The target is a DUF3558 domain-containing protein from Kibdelosporangium.

Target sequence: MTRRVVACLLILAAGCTASPPNEEQDPPPTTHVPAPWRGIPPTRPQIPPLDASRYGDKPCDLFTDEQAKALGYVRERDPLVETDVQRCIRRAEYTTDTTLTILFYPDADHLGRIYRREAEWPANDATARDIGGQPAVSVVLDRQSTCWLVVGLTDTQSVEVRTTNTKSAGCDQATGIAEAIVARLR

Starting nanobody, numbered sequentially along the chain: QVQLQQSGGGLVQAGGSLRLSCAASGRTFDIELMGWFRQAPGKEREFVGGIFWEIGYATYADSVRGRFTISRDDAKATVYLQMNSLKPEDTAVYYCATLKRFGLSWKDQKDLIWGQGTQVTVSS

The predicted pose of the binder on its target:
């Protein structure tokens, strides 16, 4: 009945439609598009499925306390499983600032969210990686001491490895950990 | 839950500076990202900048890059917005914000926890 009016009202802004998600009113107009990624294509690669559903609510089992201890990391708290991303937080035994966090997204294509610029990412750059046959992206921060590495597992599952203030530069340690996680899922 | 308490703001002449503060309380260990939005009269609320809490890395909207600086004091669970070289176009209510839970995005403002707002007025 008022299709033209709805279109005009949408141009005039306003969540004037009863059903539109708040998303249509919140972001800057479709133009909150950062510069294109440097170093990776604009489209997420196909993800060979590597189902991790059995690790739901068990993010610390993707990379066990025994595996982490072999790298000098200890867990001082229970996994955080109350949200859409589940976390296993560990720290280096002999320092307060060196950390290892495993983030499991049991119901989200977080890798795809990064490619589409729908997730917060702390740089305008990303590096494409292959982790045990799985597509991944990484970023190195904080003078080479910090790495965030996201691995696609399925179209609806992702895992992320964060290493902070490590003695190893770049993503070398996070990569090894991510490879172990992928190997466990096979 | 996290609660956010803002302070600072006020009236300043163009070219001047102000510093806004936002203190978090409650479950502050779960803060992933904390930052600032602003809303000018008759406009939609827009992103100003944010800081990744764990690593101290800040990002900014293009309109404020180079003039505004975000920093944090981890011990006080407080984020700051230092605003320099203020222009009349910066006049707005400024809101600090954080994500309701880890892993969400600023793109969906219903996923944010908001401070009470602080008026900043920049006169010619």
């Amino acid at each position: 009945m008022t299709r033209r009016v709805v279109a005009c009202l949408l141009i005039l802004a306003a969540g004037c439609t009863a059903s539109p998600p708040n998303e249509e009113q919140d972001p800057p107009p479709t133009t909150h598009v950062p510069a294109p990624w440097r170093g990776i294509p604009p489209t997420r690669p196909q993800i060979p499925p590597l189902d991790a559903s059995r690790y739901g609510d068990k993010p610390c089992d993707l990379f066990t306390d025994e595996q982490a201890k072999a790298l000098g990391y200890v867990r001082e708290r229970d996994p955080l499983v109350e949200t859409d991303v589940q976390r296993c937080i560990r720290r280096a035994e002999y320092t307060t600032d060196t950390t290892l966090t495993i983030l499991f997204y049991p119901d989200a294509d977080h890798l795809g969210r990064i490619y589409r610029r729908e997730a917060e990412w702390p740089a305008n750059d990303a590096t494409a990686r292959d982790i045990g046959g799985q597509p991944a992206v990484s970023v190195v921060l904080d003078r080479q001491s910090t790495c965030w590495l996201v691995v696609g597992l399925t179209d609806t599952q992702s895992v992320e490895v964060r290493t902070t203030n490590t003695k190893s530069a770049g993503c070398d340690q996070a990569t090894g950990i991510a490879e172990a996680i992928v190997a466990r899922l096979r | 839950q996290v609660q956010l308490q803002q302070s600072g703001g006020g009236l300043v002449q163009a070219g001047g500076s102000l510093r806004l503060s936002c203190a978090a309380s409650g479950r502050t260990f779960d803060i992933e990202l904390m930052g600032w939005f602003r809303q000018a009269p008759g406009k939609e609320r827009e992103f100003v900048g944010g800081i990744f809490w764990e690593i101290g890395y800040a990002t900014y909207a293009d309109s404020v890059r180079g003039r505004f600086t975000i920093s944090r004091d981890d011990a006080k669970a407080t984020v700051y917005l230092q605003m320099n070289s203020l222009k009349p176009e910066d006049t707005a209510v400024y809101y600090c914000a954080t994500l309701k839970r880890f892993g969400l995005s600023w793109k969906d403002q219903k996923d944010l926890i908001w401070g009470q707002g602080t008026q900043v007025t920049v006169s010619s």

All structures and outcomes here are computed predictions, not laboratory measurements.

Q: The nanobody's Leu33 rests against the target's Glu120, and its Ser105 hydrogen-bonds to the same residue. What happens with proline in place of Leu33 and arginine in place of Ser105?

A: Predicted binding is far weaker, so the starting nanobody remains the working design. No reliable pose emerges, and either swap could be responsible.

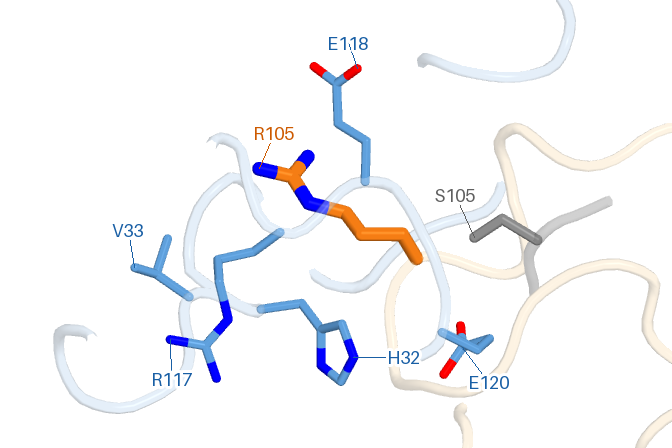
Arginine in place of Ser105, overlaid on the earlier pose, with the old side chain gray, the new one orange and target residues, including Glu118 and Glu120, blue. The close-ups each come from a single predicted structure, whose polar contacts are dashed; some don't hold up in repeat predictions, and the text doesn't count them.

Q: Phe29 in CDR1 touches the target's Arg77, while Phe102 in CDR3 lies against the target's Val85, Arg87 and Leu103. What about serine in place of Phe29 and proline in place of Phe102?

A: The pair is predicted to destabilize the complex greatly, leaving the pose uncertain. Lost aromatic packing at either site is a plausible cause.

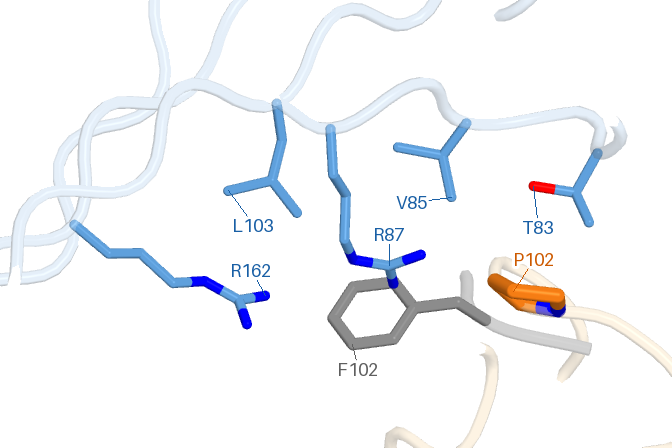
Proline in place of Phe102, near target Val85, Arg87 and Leu103.

Q: How does glutamate in place of Phe102 fare against that same patch?

A: Predicted binding weakens sharply. The mutant cannot be placed reliably, probably because a carboxylate suits the target's nonpolar Val85 and Leu103 poorly, even with Arg87 beside them.

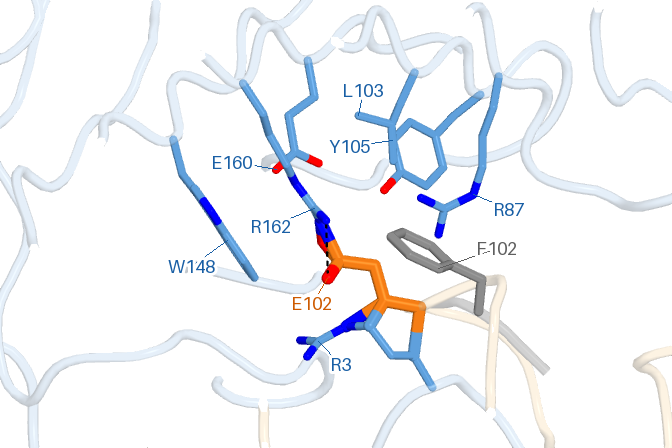
Glutamate in place of Phe102, near target Arg87, Leu103 and Arg162.

Q: Ser105 in CDR3 hydrogen-bonds to the target's Glu120. What does proline in place of Ser105 do?

A: It is predicted to destabilize the complex severely, and no clear pose results. Proline lacks both a hydroxyl and a backbone NH, so it likely forfeits the bond and may distort the loop.

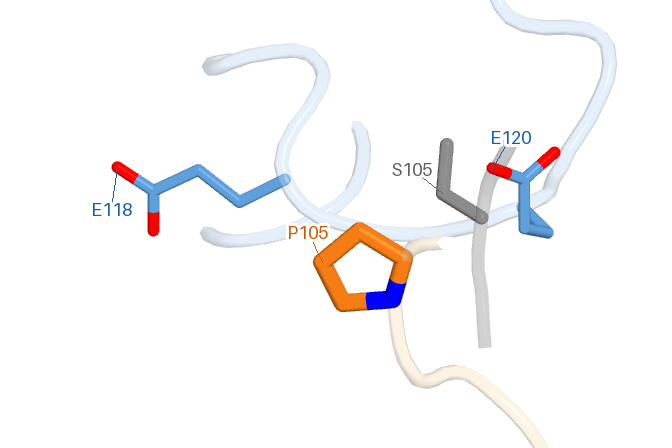
Proline in place of Ser105, near target Glu118 and Glu120.

Q: Phe102 covers the patch around the target's Val85, and the neighboring Gly103 backbone hydrogen-bonds to the target's Arg113. What follows from glutamine in place of both Phe102 and Gly103?

A: Predicted binding is weaker. In a shifted pose, Gln103 keeps the backbone bond, while Gln102 touches the target's Val85 and hydrogen-bonds to its Asp84 and Arg87 but leaves its Leu103. The nanobody's Glu32 takes over Asp30's salt bridge to target Arg87, and Ser105 loses its bond. The new polar contacts apparently cannot repay the losses.

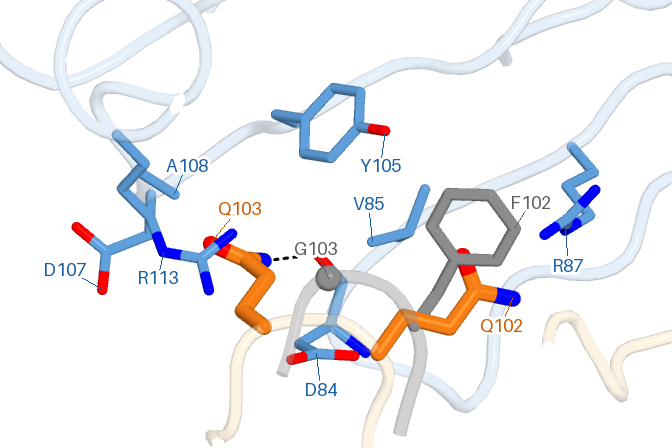
Glutamine in place of Phe102 and Gly103, with the old binder overlaid on the new pose, near target Asp84, Val85, Arg87 and Arg113.

Q: Leu104 in CDR3 makes no lasting target contact. What comes of phenylalanine in place of Leu104?

A: Predicted binding is much weaker, with no dependable pose. The contacts do not explain this, though the loop may lack room for a ring.

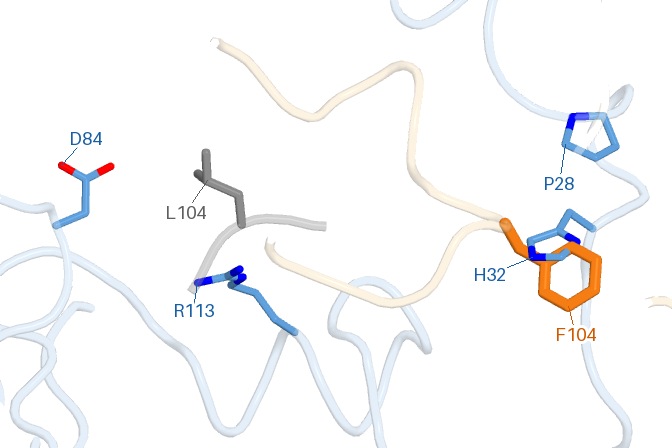
Phenylalanine in place of Leu104, overlaid on the earlier pose, near target Asp84 and Arg113.

Q: Tyr57 in CDR2 leans on the target's Pro122 and hydrogen-bonds to its backbone. What about serine in place of Tyr57?

A: This swap is predicted to destabilize the complex greatly. The pose becomes uncertain, and serine is probably too small to replace the ring's packing against proline.

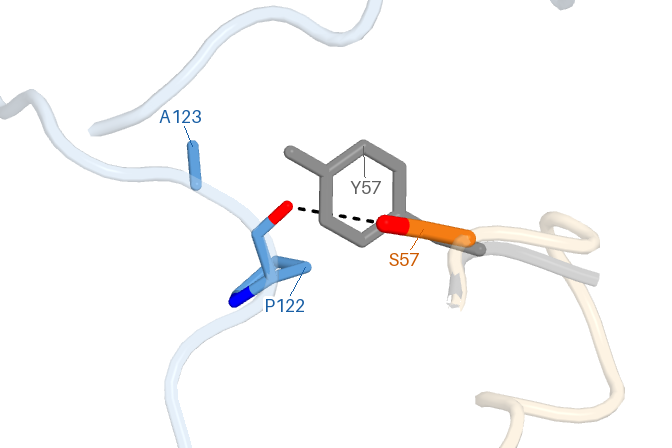
Serine in place of Tyr57, near target Pro122 and Ala123.

Q: What happens with glutamine in place of Tyr57, beside the target's Pro122, and arginine in place of Phe102, on the target's Val85 patch?

A: Predicted binding is weaker, and the pose is unresolved. Both rings are gone, and arginine may repel the target's Arg87, but these effects cannot be separated.

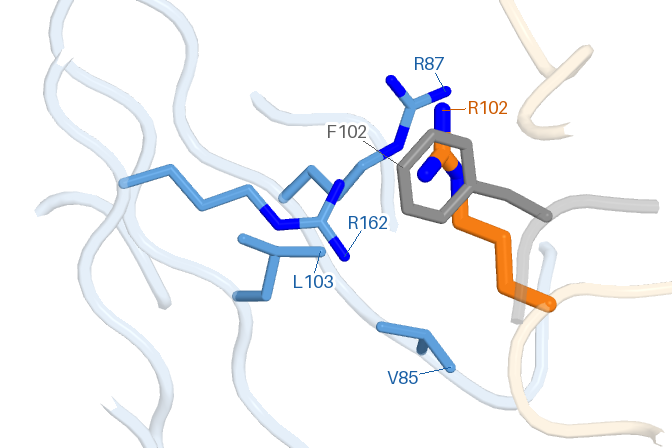
Arginine in place of Phe102, near target Val85, Arg87, Leu103 and Arg162.

Q: Ile55 in CDR2 touches the target's Pro122 and Trp148, while Leu104 has no steady partner. How do valine in place of Ile55 and glycine in place of Leu104 fare?

A: Together they are predicted to stabilize the complex, and both enter the working design. The pose shifts: Val55 meets the target's Leu141 and Trp148, Gly104 grazes the target's Glu120, and Tyr57 loses its hydrogen bond. Smaller residues may let the loops settle better, though neither swap can be credited alone.

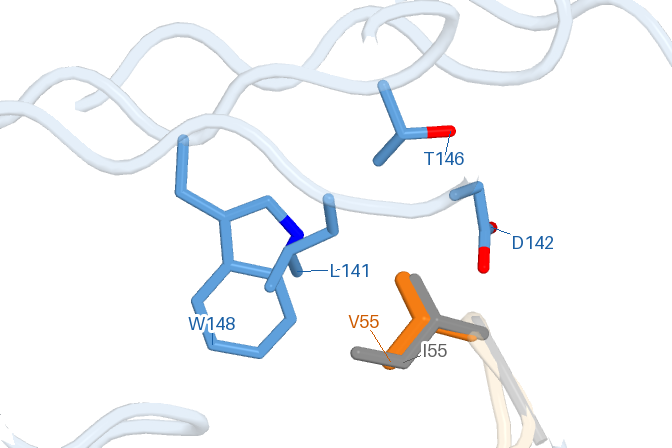
Valine in place of Ile55, with the old binder overlaid on the new pose, near target Leu141 and Trp148.

Q: Phe52 in CDR2 nestles among the target's Glu120, Trp121, Pro122 and Trp148. What does tryptophan in place of Phe52 do?

A: Predicted binding is stronger, and the working design takes the swap. Trp52 keeps the same partners in a shifted pose, and the nanobody's Glu54 gains a hydrogen bond to the target's Thr99. The larger ring probably fills this site more fully.

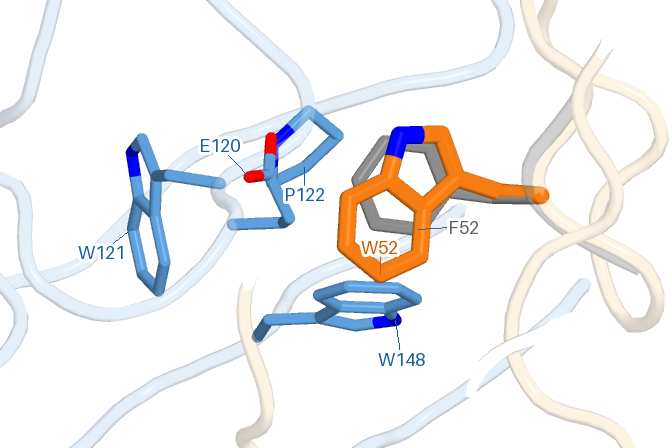
Tryptophan in place of Phe52, with the old binder overlaid on the new pose, near target Glu120, Trp121, Pro122 and Trp148.

Q: Phe29 now touches the target's Leu80 and makes a backbone hydrogen bond to target Arg87, while Leu33 rests on target Glu120. What about isoleucine in place of Phe29 and phenylalanine in place of Leu33?

A: This mutant is predicted to destabilize the complex. In a different pose, Ile29 keeps the bond and touches the target's Arg77, Leu80 and Ile89, but Phe33 has no steady contact. That points toward position 33 without isolating it.

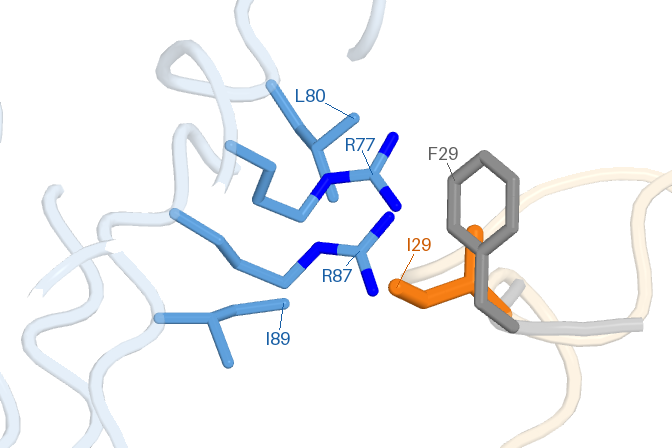
Isoleucine in place of Phe29, with the old binder overlaid on the new pose, near target Arg77, Leu80, Arg87 and Ile89.

Q: Lys107 in CDR3 hydrogen-bonds to the backbone of the target's Arg117. What follows from arginine in place of Lys107?

A: Predicted binding is far weaker. Arg107 only brushes that residue, the pose shifts, and Glu54 loses its bond to target Thr99. Since the charge is unchanged, side-chain shape probably matters here.

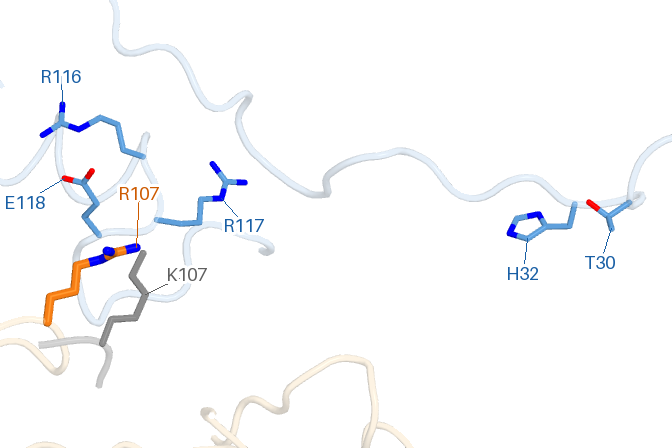
Arginine in place of Lys107, near target Arg116, Arg117 and Glu118.

Q: Ser105 still hydrogen-bonds to the target's Glu120. How does arginine in place of Ser105 fare alone?

A: It is predicted to destabilize the complex sharply. Despite its opposite charge, Arg105 merely skims the target's Glu118 and Glu120. As the pose shifts, Gly104 loses a backbone-to-backbone bond with target Glu120, and Glu54 its bond to target Thr99. The site seems to need a short hydrogen-bond donor.

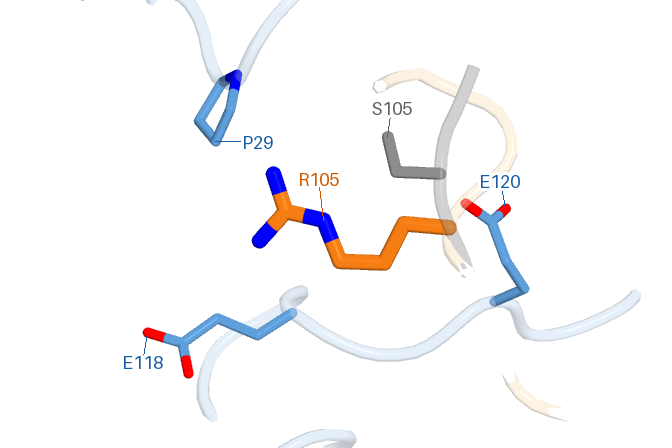
Arginine in place of Ser105, with the old binder overlaid on the new pose, near target Glu118 and Glu120.

Q: Gly103 now lightly contacts the target's His110, Arg113, Glu118 and Ala119. What comes of serine in place of Gly103?

A: Predicted binding falls steeply, and no trustworthy pose remains. Even a small side chain may crowd this spot, or the loop may need glycine's backbone freedom.

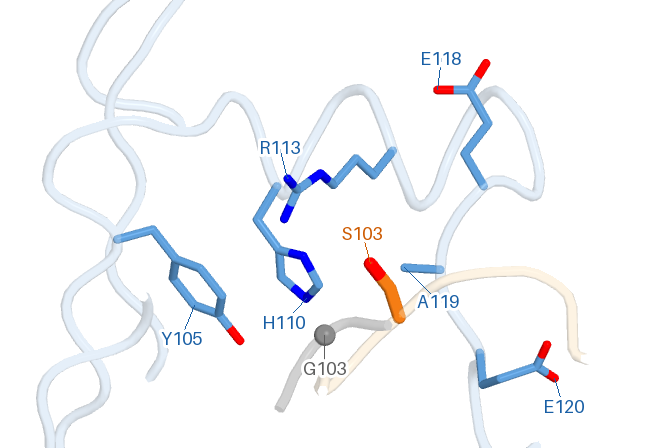
Serine in place of Gly103, overlaid on the earlier pose, near target His110, Arg113, Glu118 and Ala119.

Q: Phe29 still lies against the target's Leu80, with its backbone bonded to target Arg87. What does valine in place of Phe29 do?

A: It is predicted to stabilize the complex and joins the working design. Val29 keeps both contacts, while a shift brings the nanobody's Arg27 near the like-charged target Arg87. The contacts do not explain the gain, though a compact side chain may fit more easily.

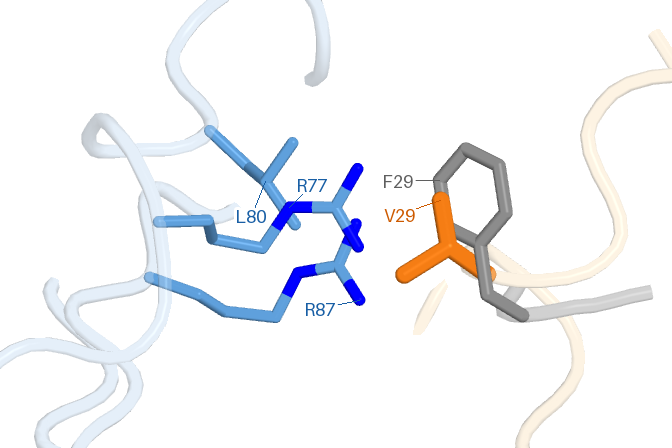
Valine in place of Phe29, near target Arg77, Leu80 and Arg87.

The best design carries Val29, Trp52, Val55 and Gly104, with a confidently modelled interface and far stronger predicted binding than the start.

Final sequence: QVQLQQSGGGLVQAGGSLRLSCAASGRTVDIELMGWFRQAPGKEREFVGGIWWEVGYATYADSVRGRFTISRDDAKATVYLQMNSLKPEDTAVYYCATLKRFGGSWKDQKDLIWGQGTQVTVSS

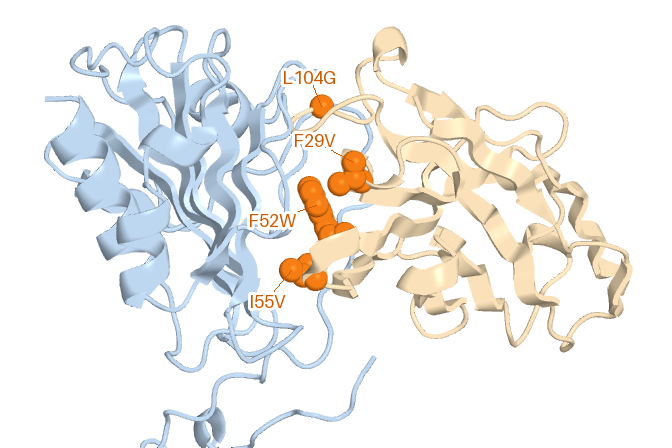
The final complex, with the target pale blue, the binder pale orange and side chains that differ from the start as orange spheres.

The predictions favor a binder with aromatic rings at three positions: Trp52 against the target's Trp121 and Trp148, Tyr57 on its Pro122, and Phe102 over its Val85, Arg87 and Leu103. Compact nonpolar side chains suit binder positions 29 and 55, while the acidic Asp30, Glu32 and Glu54 pair with the target's Arg87 or Arg162.

Along the target's loop from Arg117 to Glu120, they favor glycines at binder positions 103 and 104, a short donor at 105 and lysine at 107, with Leu33 and Trp106 resting on target Glu120. They disfavor proline or polar replacements for Phe102, serine at 57, proline at 105, added bulk at 103 to 105, and arginine at 107.